Biochemist: A lysine on one strand of our target, a Bacteroidales acyl-CoA thioesterase, meets both acidic and aromatic side chains of a nanobody.

The target sequence is: MEEIVFHHTLPIQLRFNDVDKFGHVNNTVYFSFYDLGKTEYFASVCPGVDWEKIGIVVVHIEADFVKQIFASDHIAVQTAVSKIGTKSFHLIQRVIDTETNEVKCICKSVMG

The starting nanobody is: QVKLEESGGGLVQAGGSLRLSCAASGSTSSIFDMGWFRQAPGKEREFVADISMRGGNTYYADSVKGRFTIYRDNYKNTVYLQMNSLKPEDTAVYYCNAEDVYRAIIYWGQGTQVTVSS

In silico complex, binder last:
Amino acid sequence: MEEIVFHHTLPIQLRFNDVDKFGHVNNTVYFSFYDLGKTEYFASVCPGVDWEKIGIVVVHIEADFVKQIFASDHIAVQTAVSKIGTKSFHLIQRVIDTETNEVKCICKSVMG
Amino acid sequence: QVKLEESGGGLVQAGGSLRLSCAASGSTSSIFDMGWFRQAPGKEREFVADISMRGGNTYYADSVKGRFTIYRDNYKNTVYLQMNSLKPEDTAVYYCNAEDVYRAIIYWGQGTQVTVSS
């Protein structure tokens, strides 16, 4: 077996509008966390590349909502490449509680 | 721990077919996807196909698209790779893998040899 080493970790600062009226981070906001994680990872491994001009986009995304995220949580997004194809690659991401290491959600994206 | 057992490799003539199997056993509930890589002599291991254990979506390398089909057993953590129209360039050791994103672990099988004679 092989441990996945996440190539990039981005601490997330929760904002007032990230939390719904029930005190939980809105499920749609999780996808913005994934997007921030992707953007920062790409910037770190390929500085100076204009990814918009290259035309790489998310083609497919699957996610599991493991535990709720509350406004008081300290969280980060971890990102790794899991598979590299000819004209596509797969990313795996986790949102973790940085104090407990509890996994809050997981995501797999196909980039193409 | 997850254990992957591959089977179905062998020698086949060009144009022929083989079916590979990969059975996952152990703590399999958090496996997110399963798939196949291959490694030919003197080359780097390359992606072949995978299938999501959530939604069943499949992805293929361009070199095998239209010839290979990955599918899963609905009730077990077993995936199959149906390989049709085999070519000599498909000769490689085929490795099954399983990704457990929750645990941050990739499991690999021991590999099964596929040899396609011209």
């Amino acid at each position: 077996m092989e441990e996945i080493v996440f190539h990039h970790t981005l601490p997330i600062q929760l904002r007032f509008n990230d939390v719904d009226k029930f005190g939980h981070v809105n499920n749609t906001v999780y996808f913005s966390f994934y997007d921030l994680g992707k953007t920062e990872y790409f910037a770190s491994v390929c500085p100076g590349v204009d990814w918009e001009k290259i035309g790489i986009v998310v083609v497919h995304i699957e996610a599991d909502f493991v535990k709720q995220i509350f406004a008081s949580d300290h969280i980060a997004v971890q990102t790794a490449v899991s598979k590299i194809g000819t004209k596509s690659f797969h990313l795996i991401q986790r949102v973790i509680d940085t104090e407990t290491n509890e996994v809050k959600c997981i995501c797999k994206s196909v980039m193409g | 721990q997850v254990k992957l057992e591959e089977s179905g490799g062998g020698l086949v003539q060009a144009g022929g077919s083989l079916r590979l199997s990969c059975a996952a056993s152990g703590s399999t509930s958090s496996i997110f996807d399963m798939g196949w890589f291959r490694q030919a002599p003197g080359k780097e291991r390359e992606f072949v196909a995978d299938i999501s254990m959530r939604g069943g979506n499949t992805y293929y390398a361009d070199s095998v698209k239209g010839r290979f089909t990955i599918y899963r057993d609905n009730y077990k953590n077993t995936v199959y790779l149906q390989m049709n129209s085999l070519k000599p360039e498909d000769t490689a050791v085929y490795y099954c893998n399983a990704e457990d994103v929750y645990r941050a672990i990739i499991y690999w099988g021991q590999g099964t040899q596929v040899t396609v004679s011209s």

Structural biologist: That is target K83, numbering each chain sequentially rather than by an antibody scheme. All structures and outcomes here are predictions, so real binding may differ. Each candidate makes replacements in the template, the best nanobody so far.

Biochemist: How would V101L, in CDR3, change the interaction?

Structural biologist: Probably very little, by the prediction. Like valine, leucine rests on target I92 and I106, though it trades packing against target R94 for a backbone hydrogen bond. Either greasy side chain seems adequate, and the template stays.

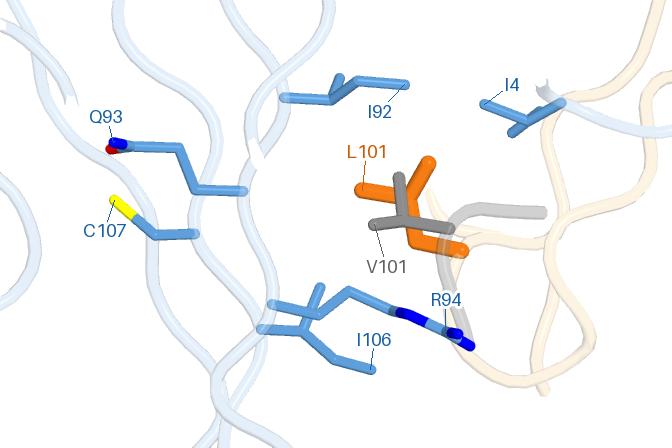
V101L beside target I92, R94 and I106, with the old side chain gray, the new one orange and target residues blue. Only one of the repeated predictions is pictured each time, with dashes for its possible hydrogen bonds; some don't hold up in repeat predictions, and the text doesn't count them.

Biochemist: Does Y102F/Y107R bind more tightly or more loosely than the template?

Structural biologist: Neither; predicted binding is similar, so it isn't kept. Both positions are in CDR3. F102 still lies against target V66 and V103 and bonds through its backbone to R94, suggesting the hydroxyl is dispensable. Arginine at 107 touches target M1 as tyrosine does.

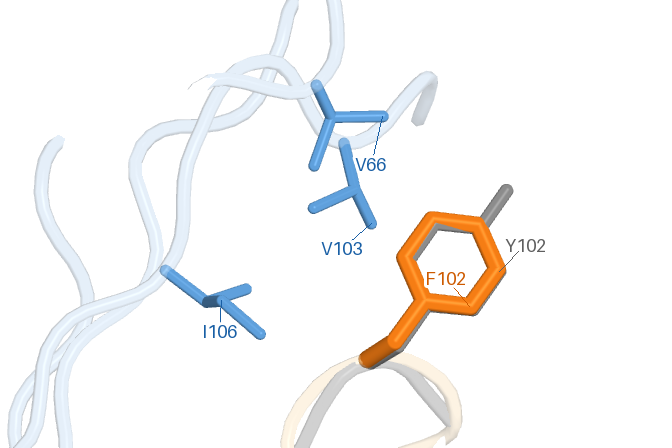
Y102F with target V66, V103 and I106.

Biochemist: Is F32Y/D50N/E99D harmful or helpful?

Structural biologist: Harmful, the model says, so we drop it. In CDR1, Y32 adds hydrogen bonds to the target backbone at E62 and A63, and CDR3's D99 retains the salt bridges to target K83 and K108. Neutral N50, in CDR2, gives up its bridges to those lysines. That may be the cost, but the replacements aren't separated.

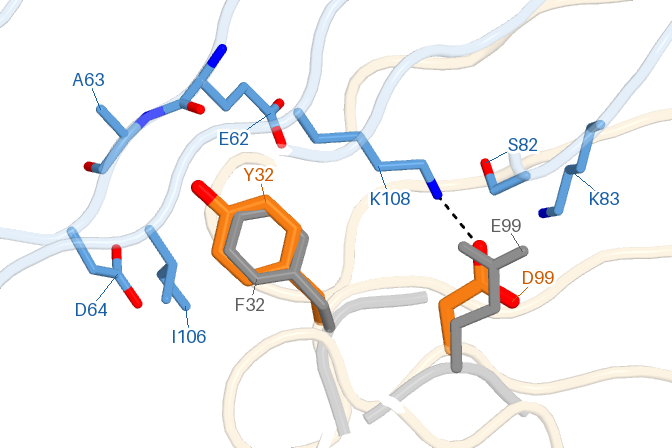
F32Y and E99D near target E62, A63, K83 and K108.

Biochemist: What would I105W do?

Structural biologist: It likely wouldn't change modelled binding. This CDR3 isoleucine touches target M1, and tryptophan extends to E2 and E3 with no evident benefit. We keep isoleucine.

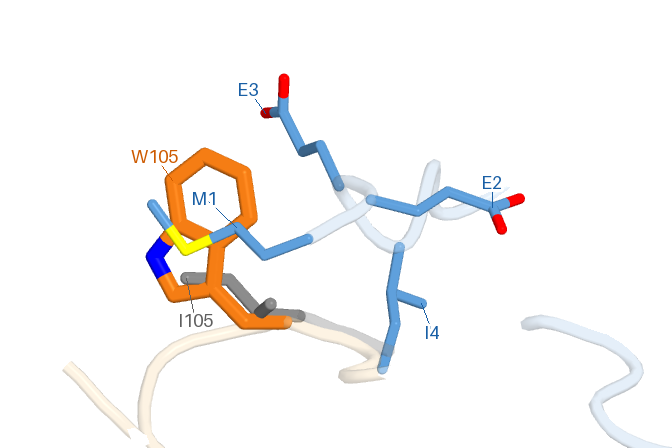
I105W alongside target M1, E2 and E3.

Biochemist: Is F32Y/V101I/A104V tighter or looser?

Structural biologist: Far looser in the prediction, with no reliable placement to inspect, so it is discarded. In the template, CDR3's A104 pairs backbones with target I4 and nestles against F6. A branched valine might crowd that spot, though I can't assign blame.

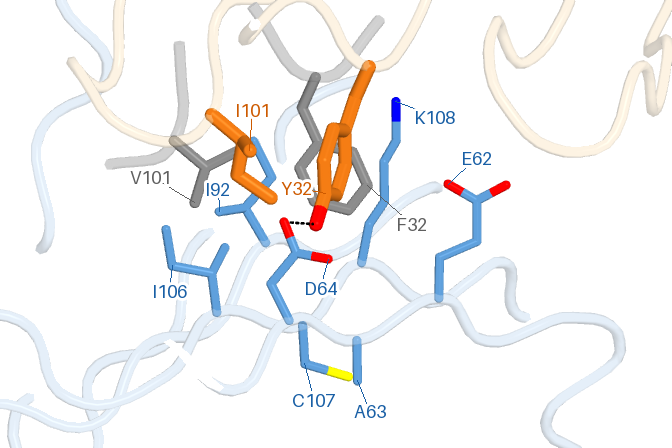
F32Y and V101I with target E62, I92, I106 and K108.

Biochemist: Does D33N/A104V/I106G hurt or help?

Structural biologist: It is predicted to hurt badly, and the template stands. Again the model can't settle on an arrangement. The replacements remove the CDR1 charge facing target K83 and K108, and the CDR3 side chain touching target I4. A104V recurs, making it a suspect.

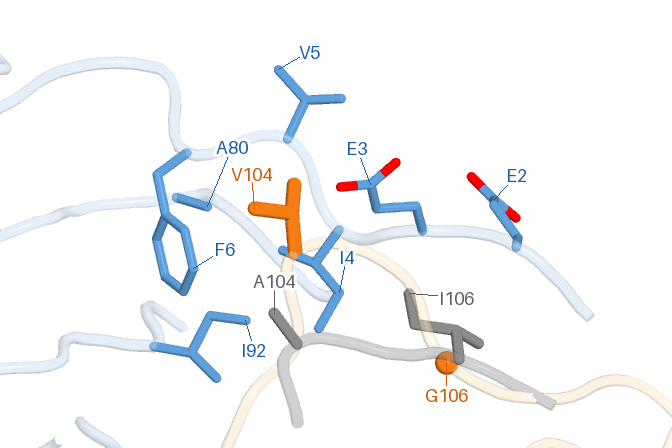
A104V and I106G laid onto the template's pose, near target E2, I4 and F6.

Biochemist: How would V101I/I106G affect the interaction?

Structural biologist: It should strengthen it, according to the model, and this becomes the template. I101 covers target I92, R94 and I106 as valine does, perhaps more snugly. The nanobody's G106 gives up touching target I4 but keeps its backbone bond to E2, against which framework W108 now settles. Credit can't be divided, but both replacements being tolerated deepens my suspicion of A104V.

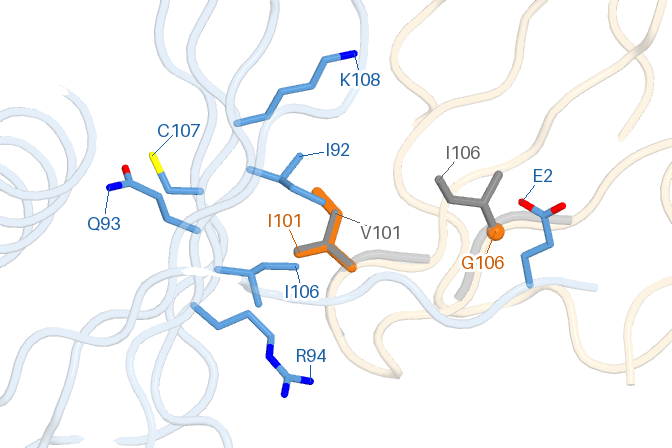
V101I and I106G with target E2, I92, R94 and I106.

Biochemist: Does I105D bind more tightly or more loosely?

Structural biologist: Much more loosely, as computed, with no dependable docking, so we leave it. Aspartate would put a charge against the greasy target M1, near acidic E2 and E3, which is plausibly unfavorable.

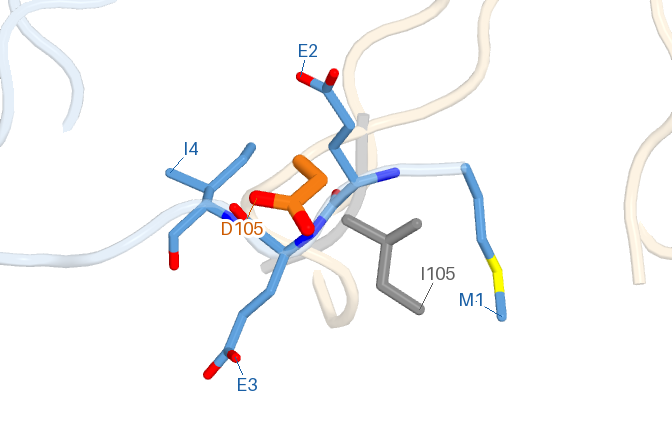
I105D laid onto the template's pose, beside target M1, E2 and E3.

Biochemist: And I105F, harmful or helpful?

Structural biologist: Very harmful in the model, which again finds no convincing fit. So greasiness alone isn't enough. Tryptophan is tolerated before V101I/I106G, so the surrounding loop may matter, but the contacts offer no explanation. I105 stays.

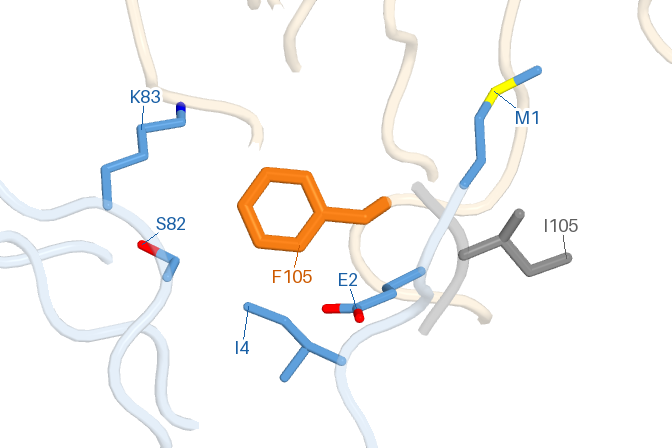
I105F with target M1, E2 and I4.

Biochemist: What would R54K, in CDR2, do?

Structural biologist: It would strengthen predicted binding, and it joins the template. Lysine keeps the salt bridge to target D64 without arginine's packing there. Elsewhere, nanobody D62 now touches target K87, and nanobody E99 touches target I92. A subtle reseating may explain the gain.

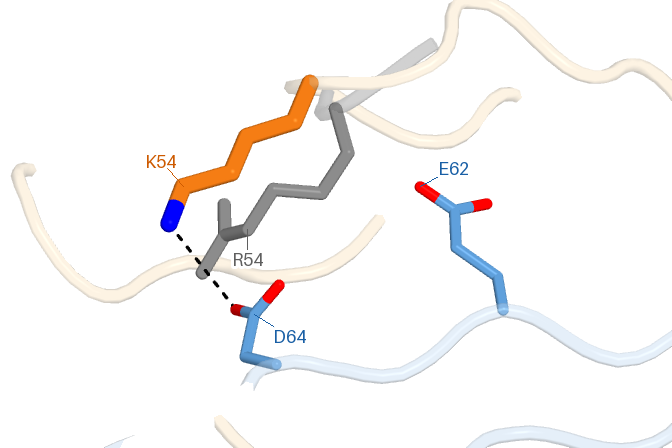
R54K near target E62 and D64.

Biochemist: Is D33Y tighter or looser?

Structural biologist: Far looser, by the prediction, so D33 remains. Tyrosine hydrogen-bonds to target S82 and K83 but can't replace aspartate's salt bridges to K83 and K108. Nanobody E99 also loses its bridge to K83. These lysines appear to want a compact acid here.

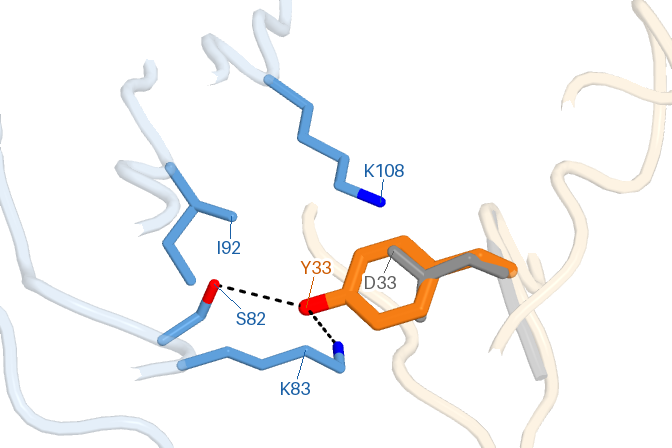
D33Y with target S82, K83 and K108.

Biochemist: Does I101G do harm or good?

Structural biologist: Great harm, in computed terms, and we reject it. Glycine hardly reaches target I92, R94 and I106, which isoleucine covers. Since valine and leucine also serve, this patch probably needs hydrophobic bulk.

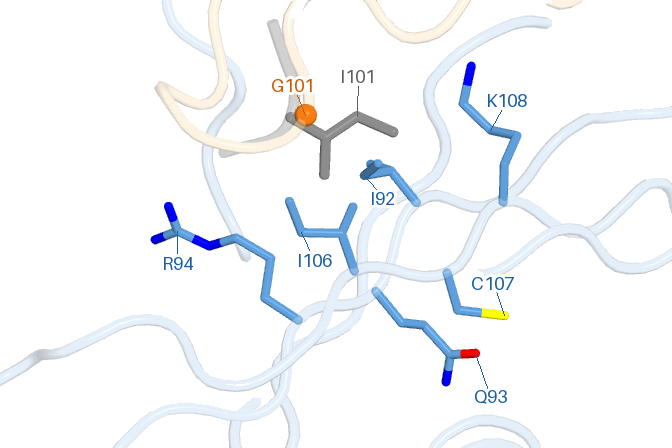
I101G facing target I92, R94 and I106.

Biochemist: How would N57A/Y59N change things?

Structural biologist: Hardly at all, the model suggests, so the template holds. In CDR2, A57 loses asparagine's hydrogen bonds to target H60 and E62. N59 keeps contact with target H90 but not H60 or V110. Those lost contacts seem to contribute little.

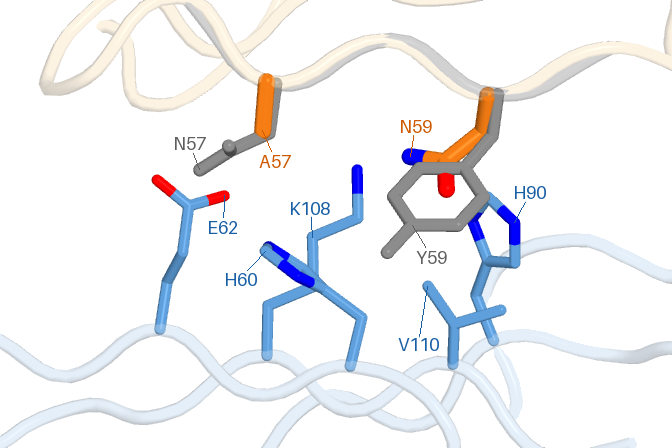
N57A and Y59N with target H60, E62, H90 and V110.

Biochemist: Does S52T/Y59N/E99I bind more tightly or more loosely?

Structural biologist: More tightly, as modelled, making it the new template. In CDR2, T52 keeps serine's hydrogen bond to target E62 and adds packing there, while N59 touches target H90 and V110. I99 exchanges the salt bridge to target K83 for hydrophobic contact with I4, perhaps affordable because nanobody D33 and D50 still pair with that lysine. No single replacement can claim the gain.

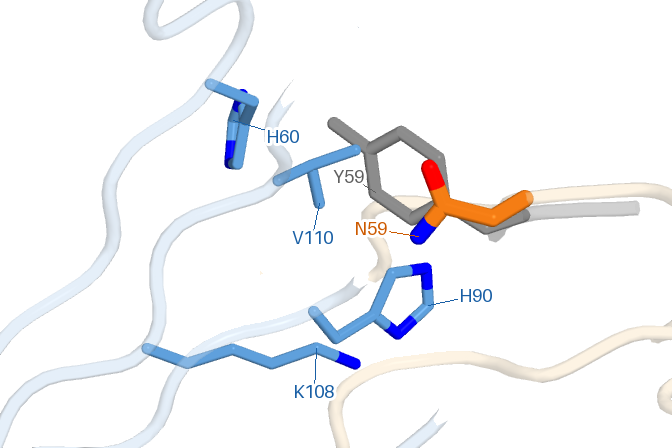
Y59N among target H60, H90, K108 and V110.

Biochemist: Is I99T/G106S harmful or helpful?

Structural biologist: Neither, going by the prediction, and it isn't adopted. T99 only grazes target I4, while S106 picks up contact with I4 and preserves the backbone bond to target E2. The changes may offset each other.

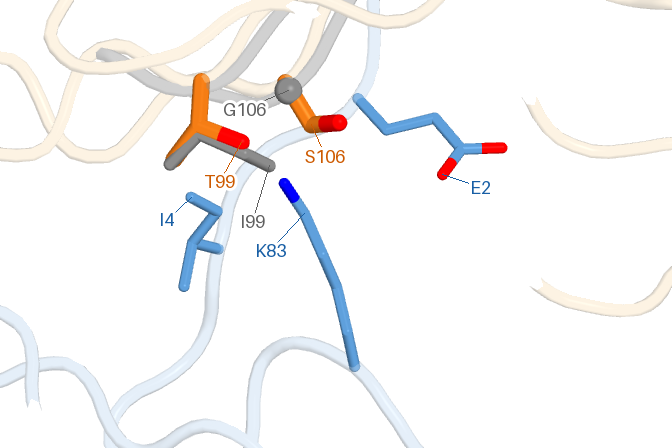
I99T and G106S near target E2, I4 and K83.

Biochemist: What would F32D/D50N/I105S do to the interaction?

Structural biologist: Weaken it greatly, the model predicts, leaving no trustworthy complex, so it goes. It removes the ring lying on target E62, I106 and K108, an acid serving the target lysines, and the hydrophobic contact with target M1. Any could be responsible.

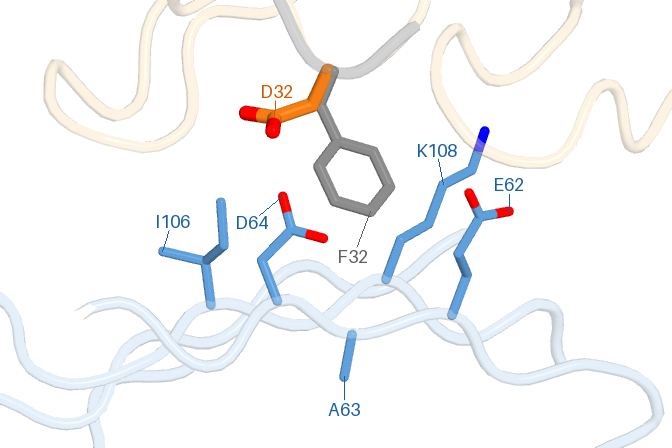
F32D laid onto the template's pose, near target E62, I106 and K108.

Biochemist: Is F32L tighter or looser?

Structural biologist: Looser, as predicted. Leucine touches target K108 but loses E62 and I106, and nanobody I99 slips off target I4. The broad ring seems better able to span these strands, so F32 stays.

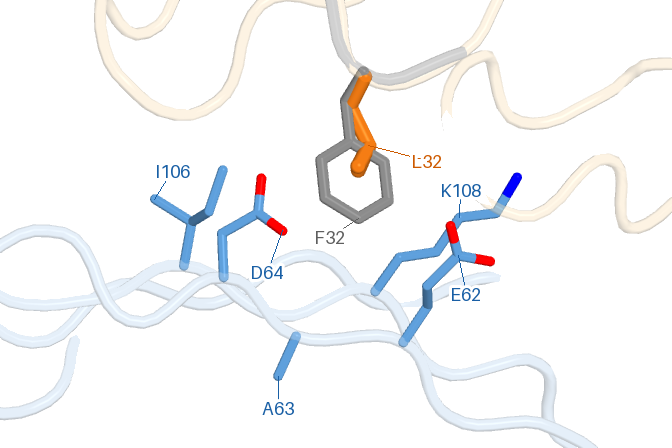
F32L with target E62, I106 and K108.

Biochemist: Which design is best overall?

Structural biologist: The one carrying S52T/R54K/Y59N/E99I/V101I/I106G, predicted to bind far better than the start, with a confidently modelled interface.

Its sequence is: QVKLEESGGGLVQAGGSLRLSCAASGSTSSIFDMGWFRQAPGKEREFVADITMKGGNTNYADSVKGRFTIYRDNYKNTVYLQMNSLKPEDTAVYYCNAIDIYRAIGYWGQGTQVTVSS

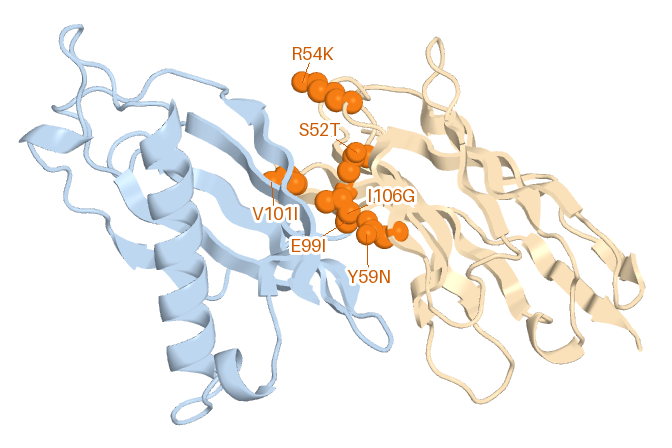
The final complex, with the target pale blue, the nanobody pale orange and side chains differing from the start as orange spheres.

Biochemist: So what does this target want from a binder?

Structural biologist: The predictions favor an acid at nanobody position 33, and probably 50, facing target K83 and K108. They favor phenylalanine at 32, an aliphatic side chain such as isoleucine at 101 against target I92, R94 and I106, and lysine over arginine at 54 opposite target D64. CDR3 pairs its backbone with target E2 and I4, apparently best with alanine kept at 104, while isoleucine is the safest choice at 105.

Nanobody positions 57, 59, 99, 106 and 107 look more forgiving, and either tyrosine or phenylalanine serves at 102. The predictions argue against losing the acid at 33, shrinking 32, emptying 101, or putting aspartate or phenylalanine at 105. D50N and A104V also look risky, though neither appears alone.